# Reading a nanobody interface on a sigma factor, change by change

The target is a sigma factor, possibly one domain of it: MSNIESLEKFLKDYSCIDCKIRNLELEIEEFESTLITGVDTSREAISKTYKISSTVEDSTIRKEKLEKELNHLRFMKKKMDNVQSCLNEKEKTLLNIFMGISCNSGAAIKYNVTEQTICTWKRKLLIKISNLVYFKESLKIS

The binder is a nanobody, and this is its starting sequence: DVQLVESGGGLVQPGGSLRLSCAASESISSINELAWYRQGPGEQRELVAVIDGNGDADYADSVKGRFTISRDNAKNMVYLLMSNLRPEDTAVYYCNREGEPPWGQGTQVTVSS

Modelled complex:
Amino acid sequence: MSNIESLEKFLKDYSCIDCKIRNLELEIEEFESTLITGVDTSREAISKTYKISSTVEDSTIRKEKLEKELNHLRFMKKKMDNVQSCLNEKEKTLLNIFMGISCNSGAAIKYNVTEQTICTWKRKLLIKISNLVYFKESLKIS
Amino acid sequence: DVQLVESGGGLVQPGGSLRLSCAASESISSINELAWYRQGPGEQRELVAVIDGNGDADYADSVKGRFTISRDNAKNMVYLLMSNLRPEDTAVYYCNREGEPPWGQGTQVTVSS
């Protein structure tokens, strides 16, 4: 249920995932640069402690959130790249629809099937990918 | 690689029944999904029923409750039992593995009084 919704949301952005990852990396780099630049170390360099310490803690918490999101994106990208190696040409065409690259009607024409059939194929693919990506439910395999 | 040949079609009256057969040229034991499609006059092909390797079946809304798909891995056969047939079920019925070409010749089902 929520895994299916999460997967659909992720797939809409997946075509741009490398770009999102790179931009998030740059956010972290700039954040570190801004933290260094934002600390004014005058000649009396040591009268800074209480205000600077609070700012550093807030910055550290924010940086950790960015790093957690980056790690999540990288992890999901690796999983989806791996899943794509298991998809046939029809399934790759259907995946493009989830990513917004193509549409139901185009696929229906390509395969000479109804759009209702395309919707059924898409639903089955989404379940297949969900089972591969969210592996926790398969602890009772074997 | 697997050749699928449809048979069992014919002329039947509304409310009647037919069983379609699909013979595979190779073992279907390792094939996950097998399906029946149909194409009416001037229409695109519609997925009717699908069955996976576990025996779980799914159906188009238009045939749910009336059609039953089954598979016999020992005989390399897939079946479609059609009950309570209606004129709108008139079509060429195709057995196919993944909904991709090549399609077989199909088997004609005609429901008419």
């Amino acid at each position: 249920m929520s895994n299916i919704e999460s997967l659909e949301k992720f797939l809409k952005d997946y075509s741009c995932i490398d770009c999102k990852i790179r931009n998030l990396e740059l956010e972290i780099e700039e954040f570190e640069s801004t933290l260094i630049t934002g600390v004014d170390t005058s000649r009396e360099a040591i009268s800074k402690t209480y205000k600077i310490s609070s700012t550093v803690e807030d910055s550290t918490i924010r940086k950790e959130k960015l790093e957690k999101e980056l790690n999540h994106l990288r992890f999901m990208k690796k999983k989806m790249d791996n899943v794509q190696s298991c998809l046939n040409e029809k399934e790759k065409t259907l995946l493009n629809i989830f990513m917004g690259i193509s549409c139901n009607s185009g696929a229906a024409i390509k395969y000479n099937v109804t759009e209702q059939t395309i919707c059924t194929w898409k639903r089955k693919l989404l379940i297949k990918i969900s089972n591969l990506v969210y592996f926790k439910e398969s602890l009772k395999i074997s | 690689d697997v050749q699928l040949v449809e048979s069992g079609g014919g002329l039947v009256q509304p409310g009647g029944s037919l069983r379609l057969s699909c013979a595979a040229s190779e073992s279907i034991s390792s094939i996950n999904e097998l399906a029946w499609y149909r194409q009416g006059p001037g229409e695109q092909r519609e997925l009717v029923a699908v069955i996976d390797g576990n025996g779980d079946a799914d159906y188009a809304d238009s045939v749910k409750g009336r059609f039953t798909i089954s598979r016999d891995n020992a005989k390399n056969m897939v079946y479609l039992l059609m009950s309570n047939l209606r004129p709108e079920d008139t079509a060429v019925y195709y057995c196919n593995r993944e909904g991709e070409p090549p399609w077989g010749q199909g088997t004609q089902v005609t429901v008419s009084s």

Sigma factors guide bacterial RNA polymerase to promoters. Everything said here about structure and binding is computed, not measured in an experiment. Residues are numbered sequentially along each chain shown.

## The site

The nanobody sits against target helices carrying Lys90, Ala108, Tyr111, Thr117, Thr120, Trp121, Arg123 and Lys124, and against loops with Asn88, Asn112, Val113 and Thr114. Much of this surface is positively charged.

Two binder acids answer that charge: Glu33 in CDR1 forms a salt bridge with target Lys124, and Asp58 in CDR2 forms one with target Arg123. Val50 in CDR2 packs against Lys124. In CDR3, Glu98 hydrogen-bonds to target Asn88 and, through its own backbone, to Lys90, while Glu100 lies against Lys90 and Tyr111. The framework contributes too: Tyr37 meets Trp121, Gln44 and Arg45 hold the 112–114 loop, and Leu47 covers Thr117 and Thr120.

Each candidate below is compared with the parent, the best design so far. A candidate that beats the parent replaces it.

## D58E and E100K

Binder Asp58 pairs with target Arg123, and Glu100 packs on Lys90 and Tyr111. What happens if Asp58 becomes the longer acid Glu while Glu100 becomes Lys?

Predicted affinity falls sharply, and the parent stays. The model finds no dependable placement for this candidate, so its new contacts can't be read. Since D58E keeps the negative charge, a plausible suspect is Lys100, which would bring like charge towards target Lys90.

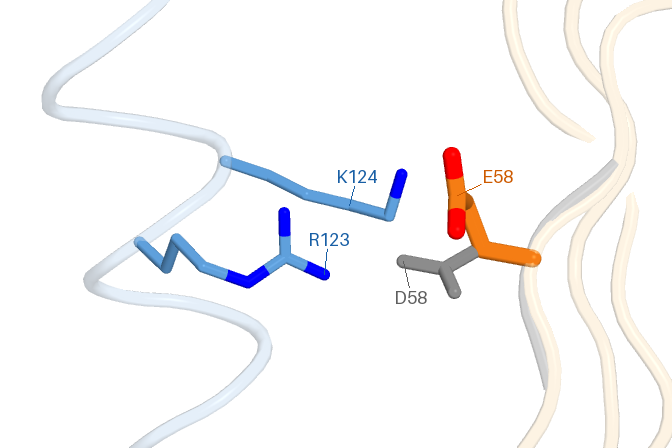
Close-up of D58E laid onto the parent's pose, with the old side chain gray, the new one orange and target residues Arg123 and Lys124 blue. Throughout, dashed lines are the polar contacts of just the one model drawn; the discussion ignores those that don't recur across predictions.

## D58H and G99R

Can His stand in for the acid that bridges to target Arg123, with Arg replacing Gly99, a residue that only grazes Lys90 and Trp121?

This candidate underperforms the parent in silico, which is kept. Again no reliable pose emerges. Losing the full negative charge of Asp58 opposite Arg123 probably contributes, though the two changes can't be separated.

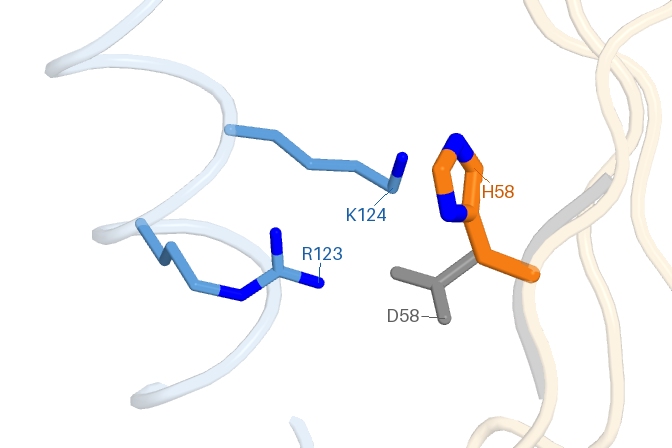
Close-up of D58H laid onto the parent's pose, with target residues Arg123 and Lys124.

## E33L and D58V

Binder Glu33 and Asp58 hold salt bridges to target Lys124 and Arg123. How does the interface respond when both become hydrophobic, as Leu and Val?

The pair is predicted to be severely damaging, so the parent remains. The modelled complex is too uncertain to show what Leu33 and Val58 would touch. The likely reason is simple: neither side chain can offer a charge to the two basic target residues.

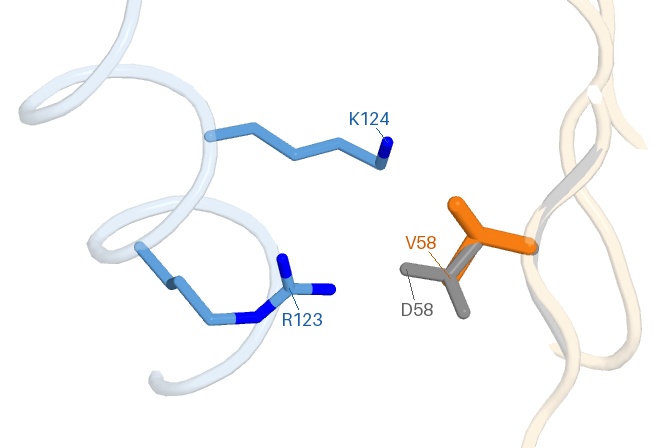
Close-up of D58V laid onto the parent's pose, with target residues Arg123 and Lys124.

## G53S and A57P

These two CDR2 residues, Gly53 and Ala57, make no steady contact with the target. Does it matter if they become Ser and Pro?

It does: predicted binding is stronger, and this candidate becomes the new parent. Yet Ser53 and Pro57 also make no lasting target contact. The contacts therefore don't explain the gain, and neither change can be credited alone.

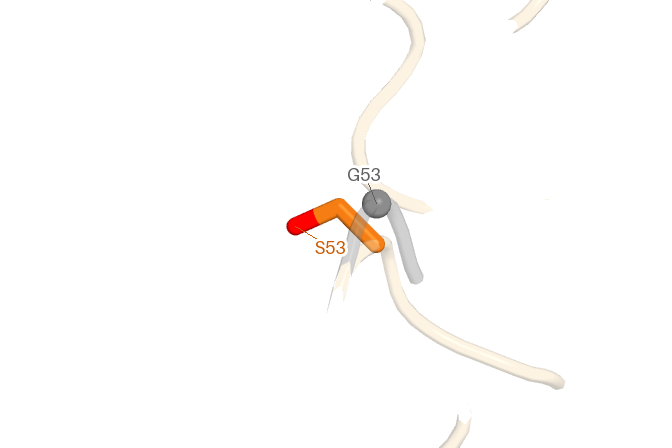
Close-up of G53S, with no target residue close enough to be drawn.

## D58G and E98K

In the current parent, Asp58 bridges to both Arg123 and Lys124 of the target. Glu98 uses its backbone to hydrogen-bond to Lys90, but its acidic side chain lies near another acid, target Glu91. Would Gly58 and Lys98 suit the site?

Predicted affinity drops by a large margin, and the parent is retained. No trustworthy pose is available. Easing the repulsion at Glu91 evidently isn't enough here; the loss of the acid facing Arg123 and Lys124 is a reasonable, unproven explanation.

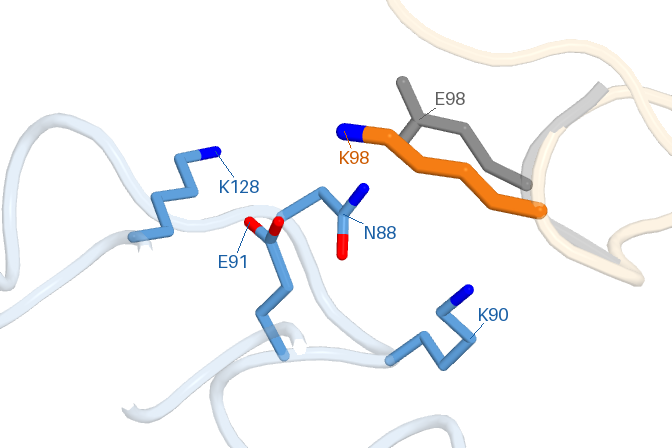
Close-up of E98K laid onto the parent's pose, with target residues Asn88, Lys90, Glu91 and Lys128.

## E33W and G99F

Glu33 both packs on target Lys124 and forms a salt bridge with it, while Gly99 makes only slight contact with Lys90 and Trp121. What do two large aromatic residues, Trp33 and Phe99, bring?

The candidate is expected to have reduced affinity, and the parent holds its place. Trp33 still packs on Lys124, and Phe99 reaches Lys90, Trp121 and Lys124, adding a backbone hydrogen bond to Lys90. However, Gln44 loses its hydrogen bond to the backbone of Ala108, and Glu98 loses its backbone bond to Lys90. The added aromatic surface may not repay the polar contacts lost, including the Glu33 salt bridge.

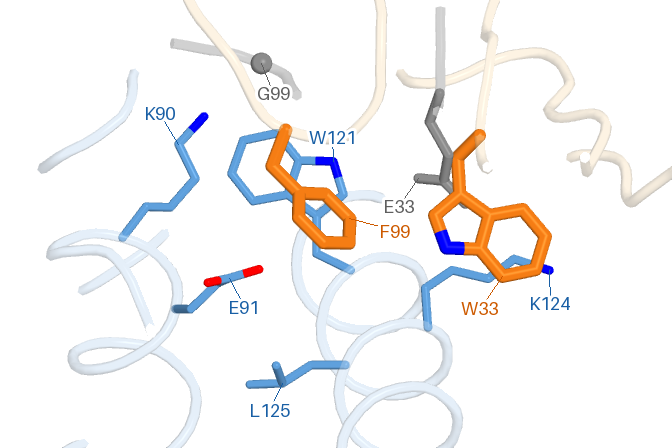
Close-up of E33W and G99F, with target residues Lys90, Glu91, Trp121, Lys124 and Leu125.

## V50G and D58N

Val50 packs on target Lys124, and Asp58 bridges to Arg123 and Lys124. Can the binder manage with Gly50, which has no side chain, and Asn58, which has no charge?

The combination is predicted to be tolerated, with affinity about level; the parent is not replaced. Gly50 makes no steady contact, while Asn58 hydrogen-bonds to Lys124. That polar contact may partly cover for the lost charge, but one change could also be masking the other.

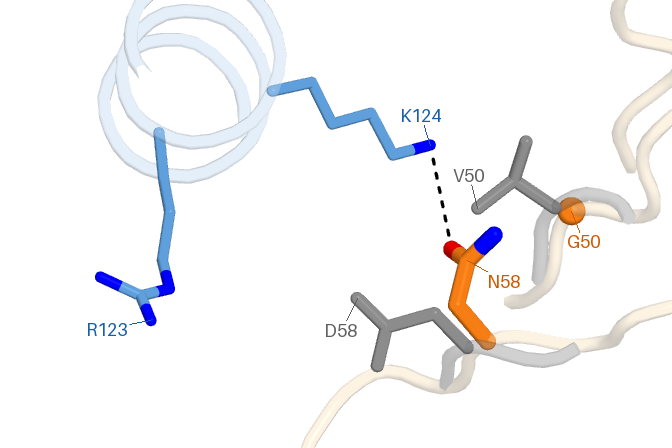
Close-up of V50G and D58N, with target residues Arg123 and Lys124.

## E33D and E98R

Glu33 packs on and bridges to target Lys124; Glu98 bonds to Lys90 through its backbone and lies near Glu91. What follows from shortening the first acid to Asp and reversing the charge of the second with Arg?

Predicted binding is much weaker, and the parent carries on. The pose is unreliable, so new contacts remain unknown. Arg98 would place positive charge near target Lys90, which may be part of the problem.

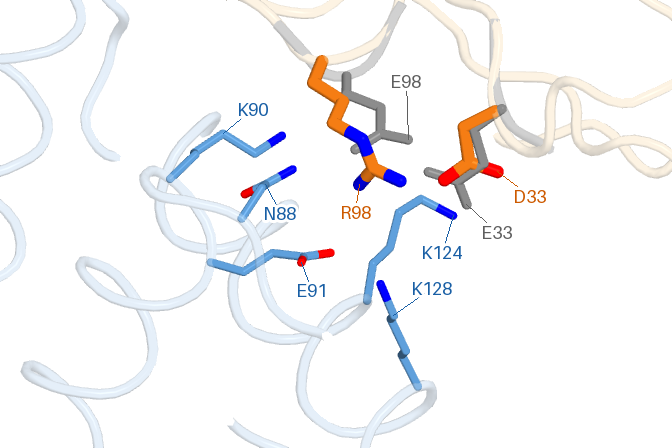
Close-up of E33D and E98R laid onto the parent's pose, with target residues Asn88, Lys90, Glu91, Lys124 and Lys128.

## I28L and V50S

Ile28 in CDR1 has no steady target contact, and Val50 packs on target Lys124. What if they become Leu and Ser?

This candidate outperforms the parent in silico and takes its place. Leu28 still touches nothing steadily, but Ser50 hydrogen-bonds to Lys124. Asp58 now also packs on Lys124, while Glu100 gives up a hydrogen bond to Asn88. A small polar side chain beside a lysine is a plausible source of the gain, although I28L came with it.

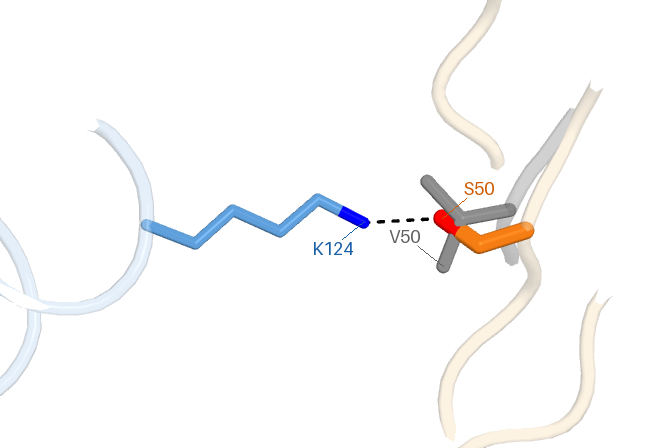
Close-up of V50S, with target residue Lys124.

## S50D and E98R

Ser50 now hydrogen-bonds to target Lys124, and Glu98 keeps its backbone bond to Lys90. Could Asp50 add a useful charge while Arg98 replaces the acid in CDR3?

The changes are predicted to be highly damaging, and the parent is unchanged. The binder adopts a different pose: Asp50 bridges to Lys90 rather than meeting Lys124, and the Arg98 side chain bonds to the backbone of Ser85, with a further backbone-to-backbone bond to Glu89. The swapped charges may favor this other arrangement, so a new salt bridge alone is no sign of improvement.

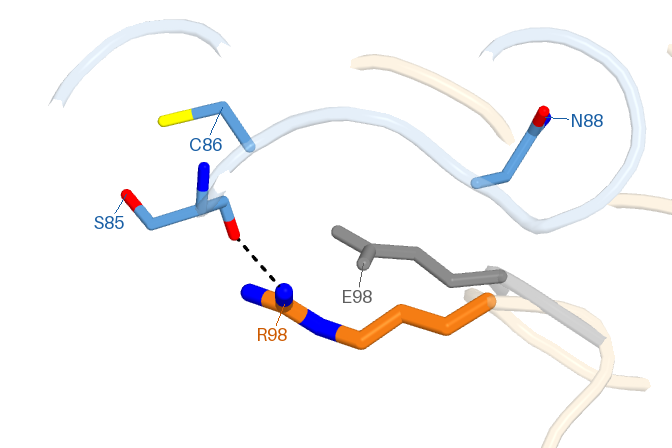
Close-up of E98R, with the old binder laid onto the new pose and target residues Ser85, Cys86 and Asn88.

## S50G and G99S

How much rests on Ser50's hydrogen bond to target Lys124, and on the bare Gly99 that just brushes Trp121, if they become Gly and Ser?

Predicted affinity falls heavily, leaving the parent in place. No confident arrangement is modelled. Gly50 cannot make the side-chain hydrogen bond that Ser50 made, which may matter, but Ser99 could be equally responsible.

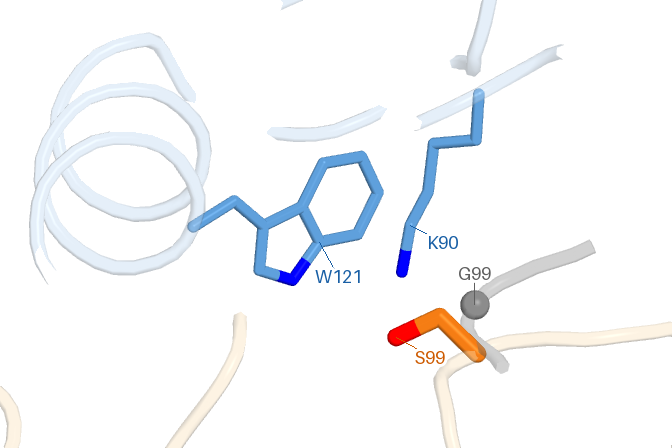
Close-up of G99S, with target residues Lys90 and Trp121.

## G99S and E100Y

Gly99 lightly touches target Trp121, and Glu100 packs on Lys90. Do Ser99 and the bulky aromatic Tyr100 make better use of this corner?

The candidate is far weaker by prediction, and the parent survives. Ser99 packs on Lys90, whereas Tyr100 packs on Tyr111 and no longer on Lys90. Tyr's size may fit poorly here, but the contacts alone hardly account for so large a loss.

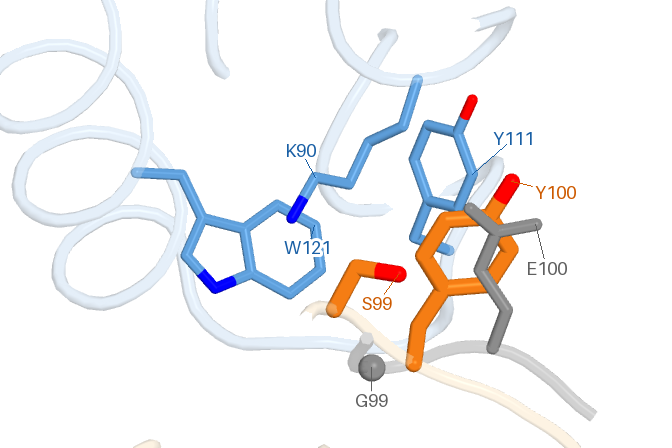
Close-up of G99S and E100Y, with target residues Lys90, Tyr111 and Trp121.

## D58N and E98Y

Asp58 packs on target Lys124 and bridges to it and Arg123; Glu98 bonds to Lys90 through its backbone. What is the effect of neutral Asn58 together with aromatic Tyr98?

Together they are expected to reduce affinity greatly, and the parent stands. The model gives no clear pose. Asn58 appeared earlier in a candidate that held level, so Tyr98, larger and uncharged, is a fair suspect, though not a proven one.

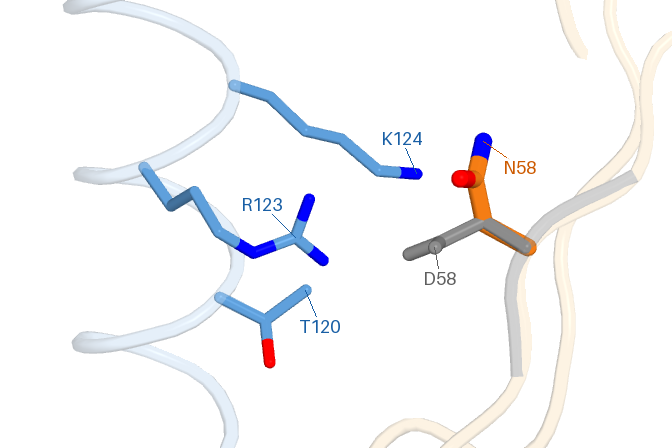
Close-up of D58N laid onto the parent's pose, with target residues Thr120, Arg123 and Lys124.

## E100L

Glu100 packs on target Lys90. With nothing else altered, what does a hydrophobic Leu do there?

It is predicted to be advantageous, and the candidate becomes the parent. Leu100 packs on both Lys90 and Tyr111. Its hydrophobic side chain probably suits the ring of Tyr111, and as the sole change it earns the credit.

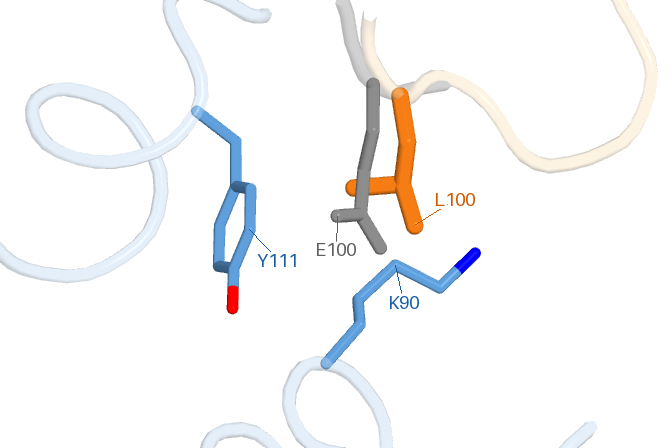
Close-up of E100L, with target residues Lys90 and Tyr111.

## E98T and L100D

Glu98 hydrogen-bonds to target Asn88 and, through its backbone, to Lys90; Leu100 packs on Lys90 and Tyr111. Can Thr98 and Asp100 do the same work?

Predicted binding is weaker, so the parent is kept. Thr98 retains the backbone bond to Lys90 but not the bond to Asn88, and Asp100 makes only marginal contact with Asn88 and Lys90. Losing Leu100's hydrophobic packing is a likely cause, with E98T possibly adding to it.

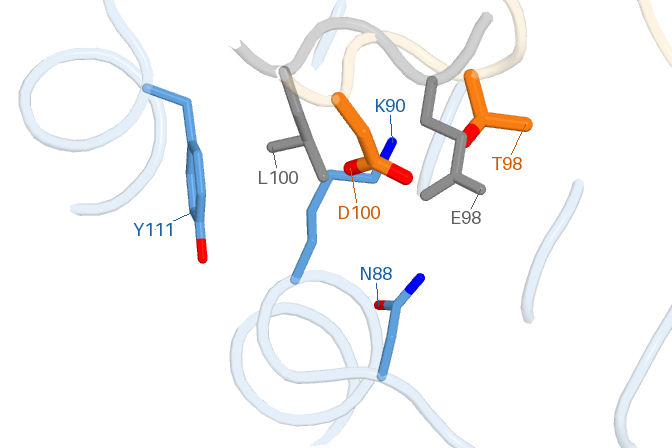
Close-up of E98T and L100D, with target residues Asn88, Lys90 and Tyr111.

## The best design

The overall best is the parent carrying I28L, V50S, G53S, A57P and E100L: DVQLVESGGGLVQPGGSLRLSCAASESLSSINELAWYRQGPGEQRELVASIDSNGDPDYADSVKGRFTISRDNAKNMVYLLMSNLRPEDTAVYYCNREGLPPWGQGTQVTVSS

Its predicted affinity is far above the starting design's, though its modelled interface is only moderately confident.

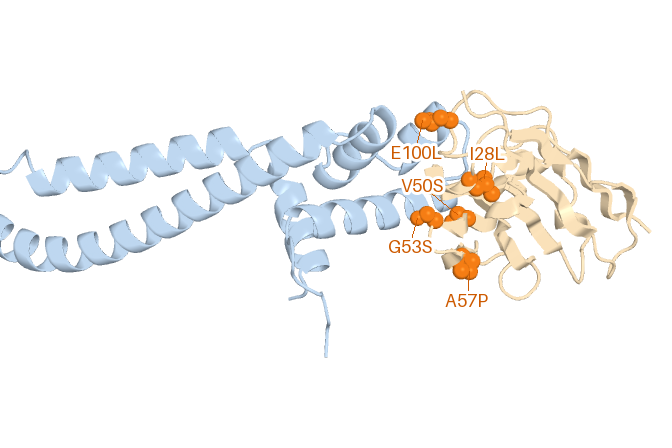
The whole final complex, with the target pale blue, the binder pale orange and the side chains that differ from the start shown as orange spheres.

## What this target wants from a binder

The predictions favor acids facing the basic patch: Glu33 towards target Lys124, and Asp58 towards Arg123. No replacement at either position improved on the parent, but all were tested in pairs. Asn58 was tolerated once, alongside V50G.

At position 50, a small polar Ser beside Lys124 looks favorable, though it arrived with I28L. At position 100, the evidence is cleanest: hydrophobic Leu, packed on Lys90 and Tyr111, is preferred to Glu.

Keeping Glu98 and Gly99 is also favored. Lys, Arg, Tyr and Thr at 98, and Arg, Phe and Ser at 99, appeared only in losing pairs, so their separate costs are unknown. Framework residues Tyr37, Gln44, Arg45 and Leu47 supply steady contacts and were never varied.

What to avoid, on these predictions, is giving up acids opposite Arg123 and Lys124, adding positive charge near Lys90, or judging a change by its contact surface alone. G53S and A57P add a last caution: residues that never touch the target may still matter, for reasons the contacts don't reveal.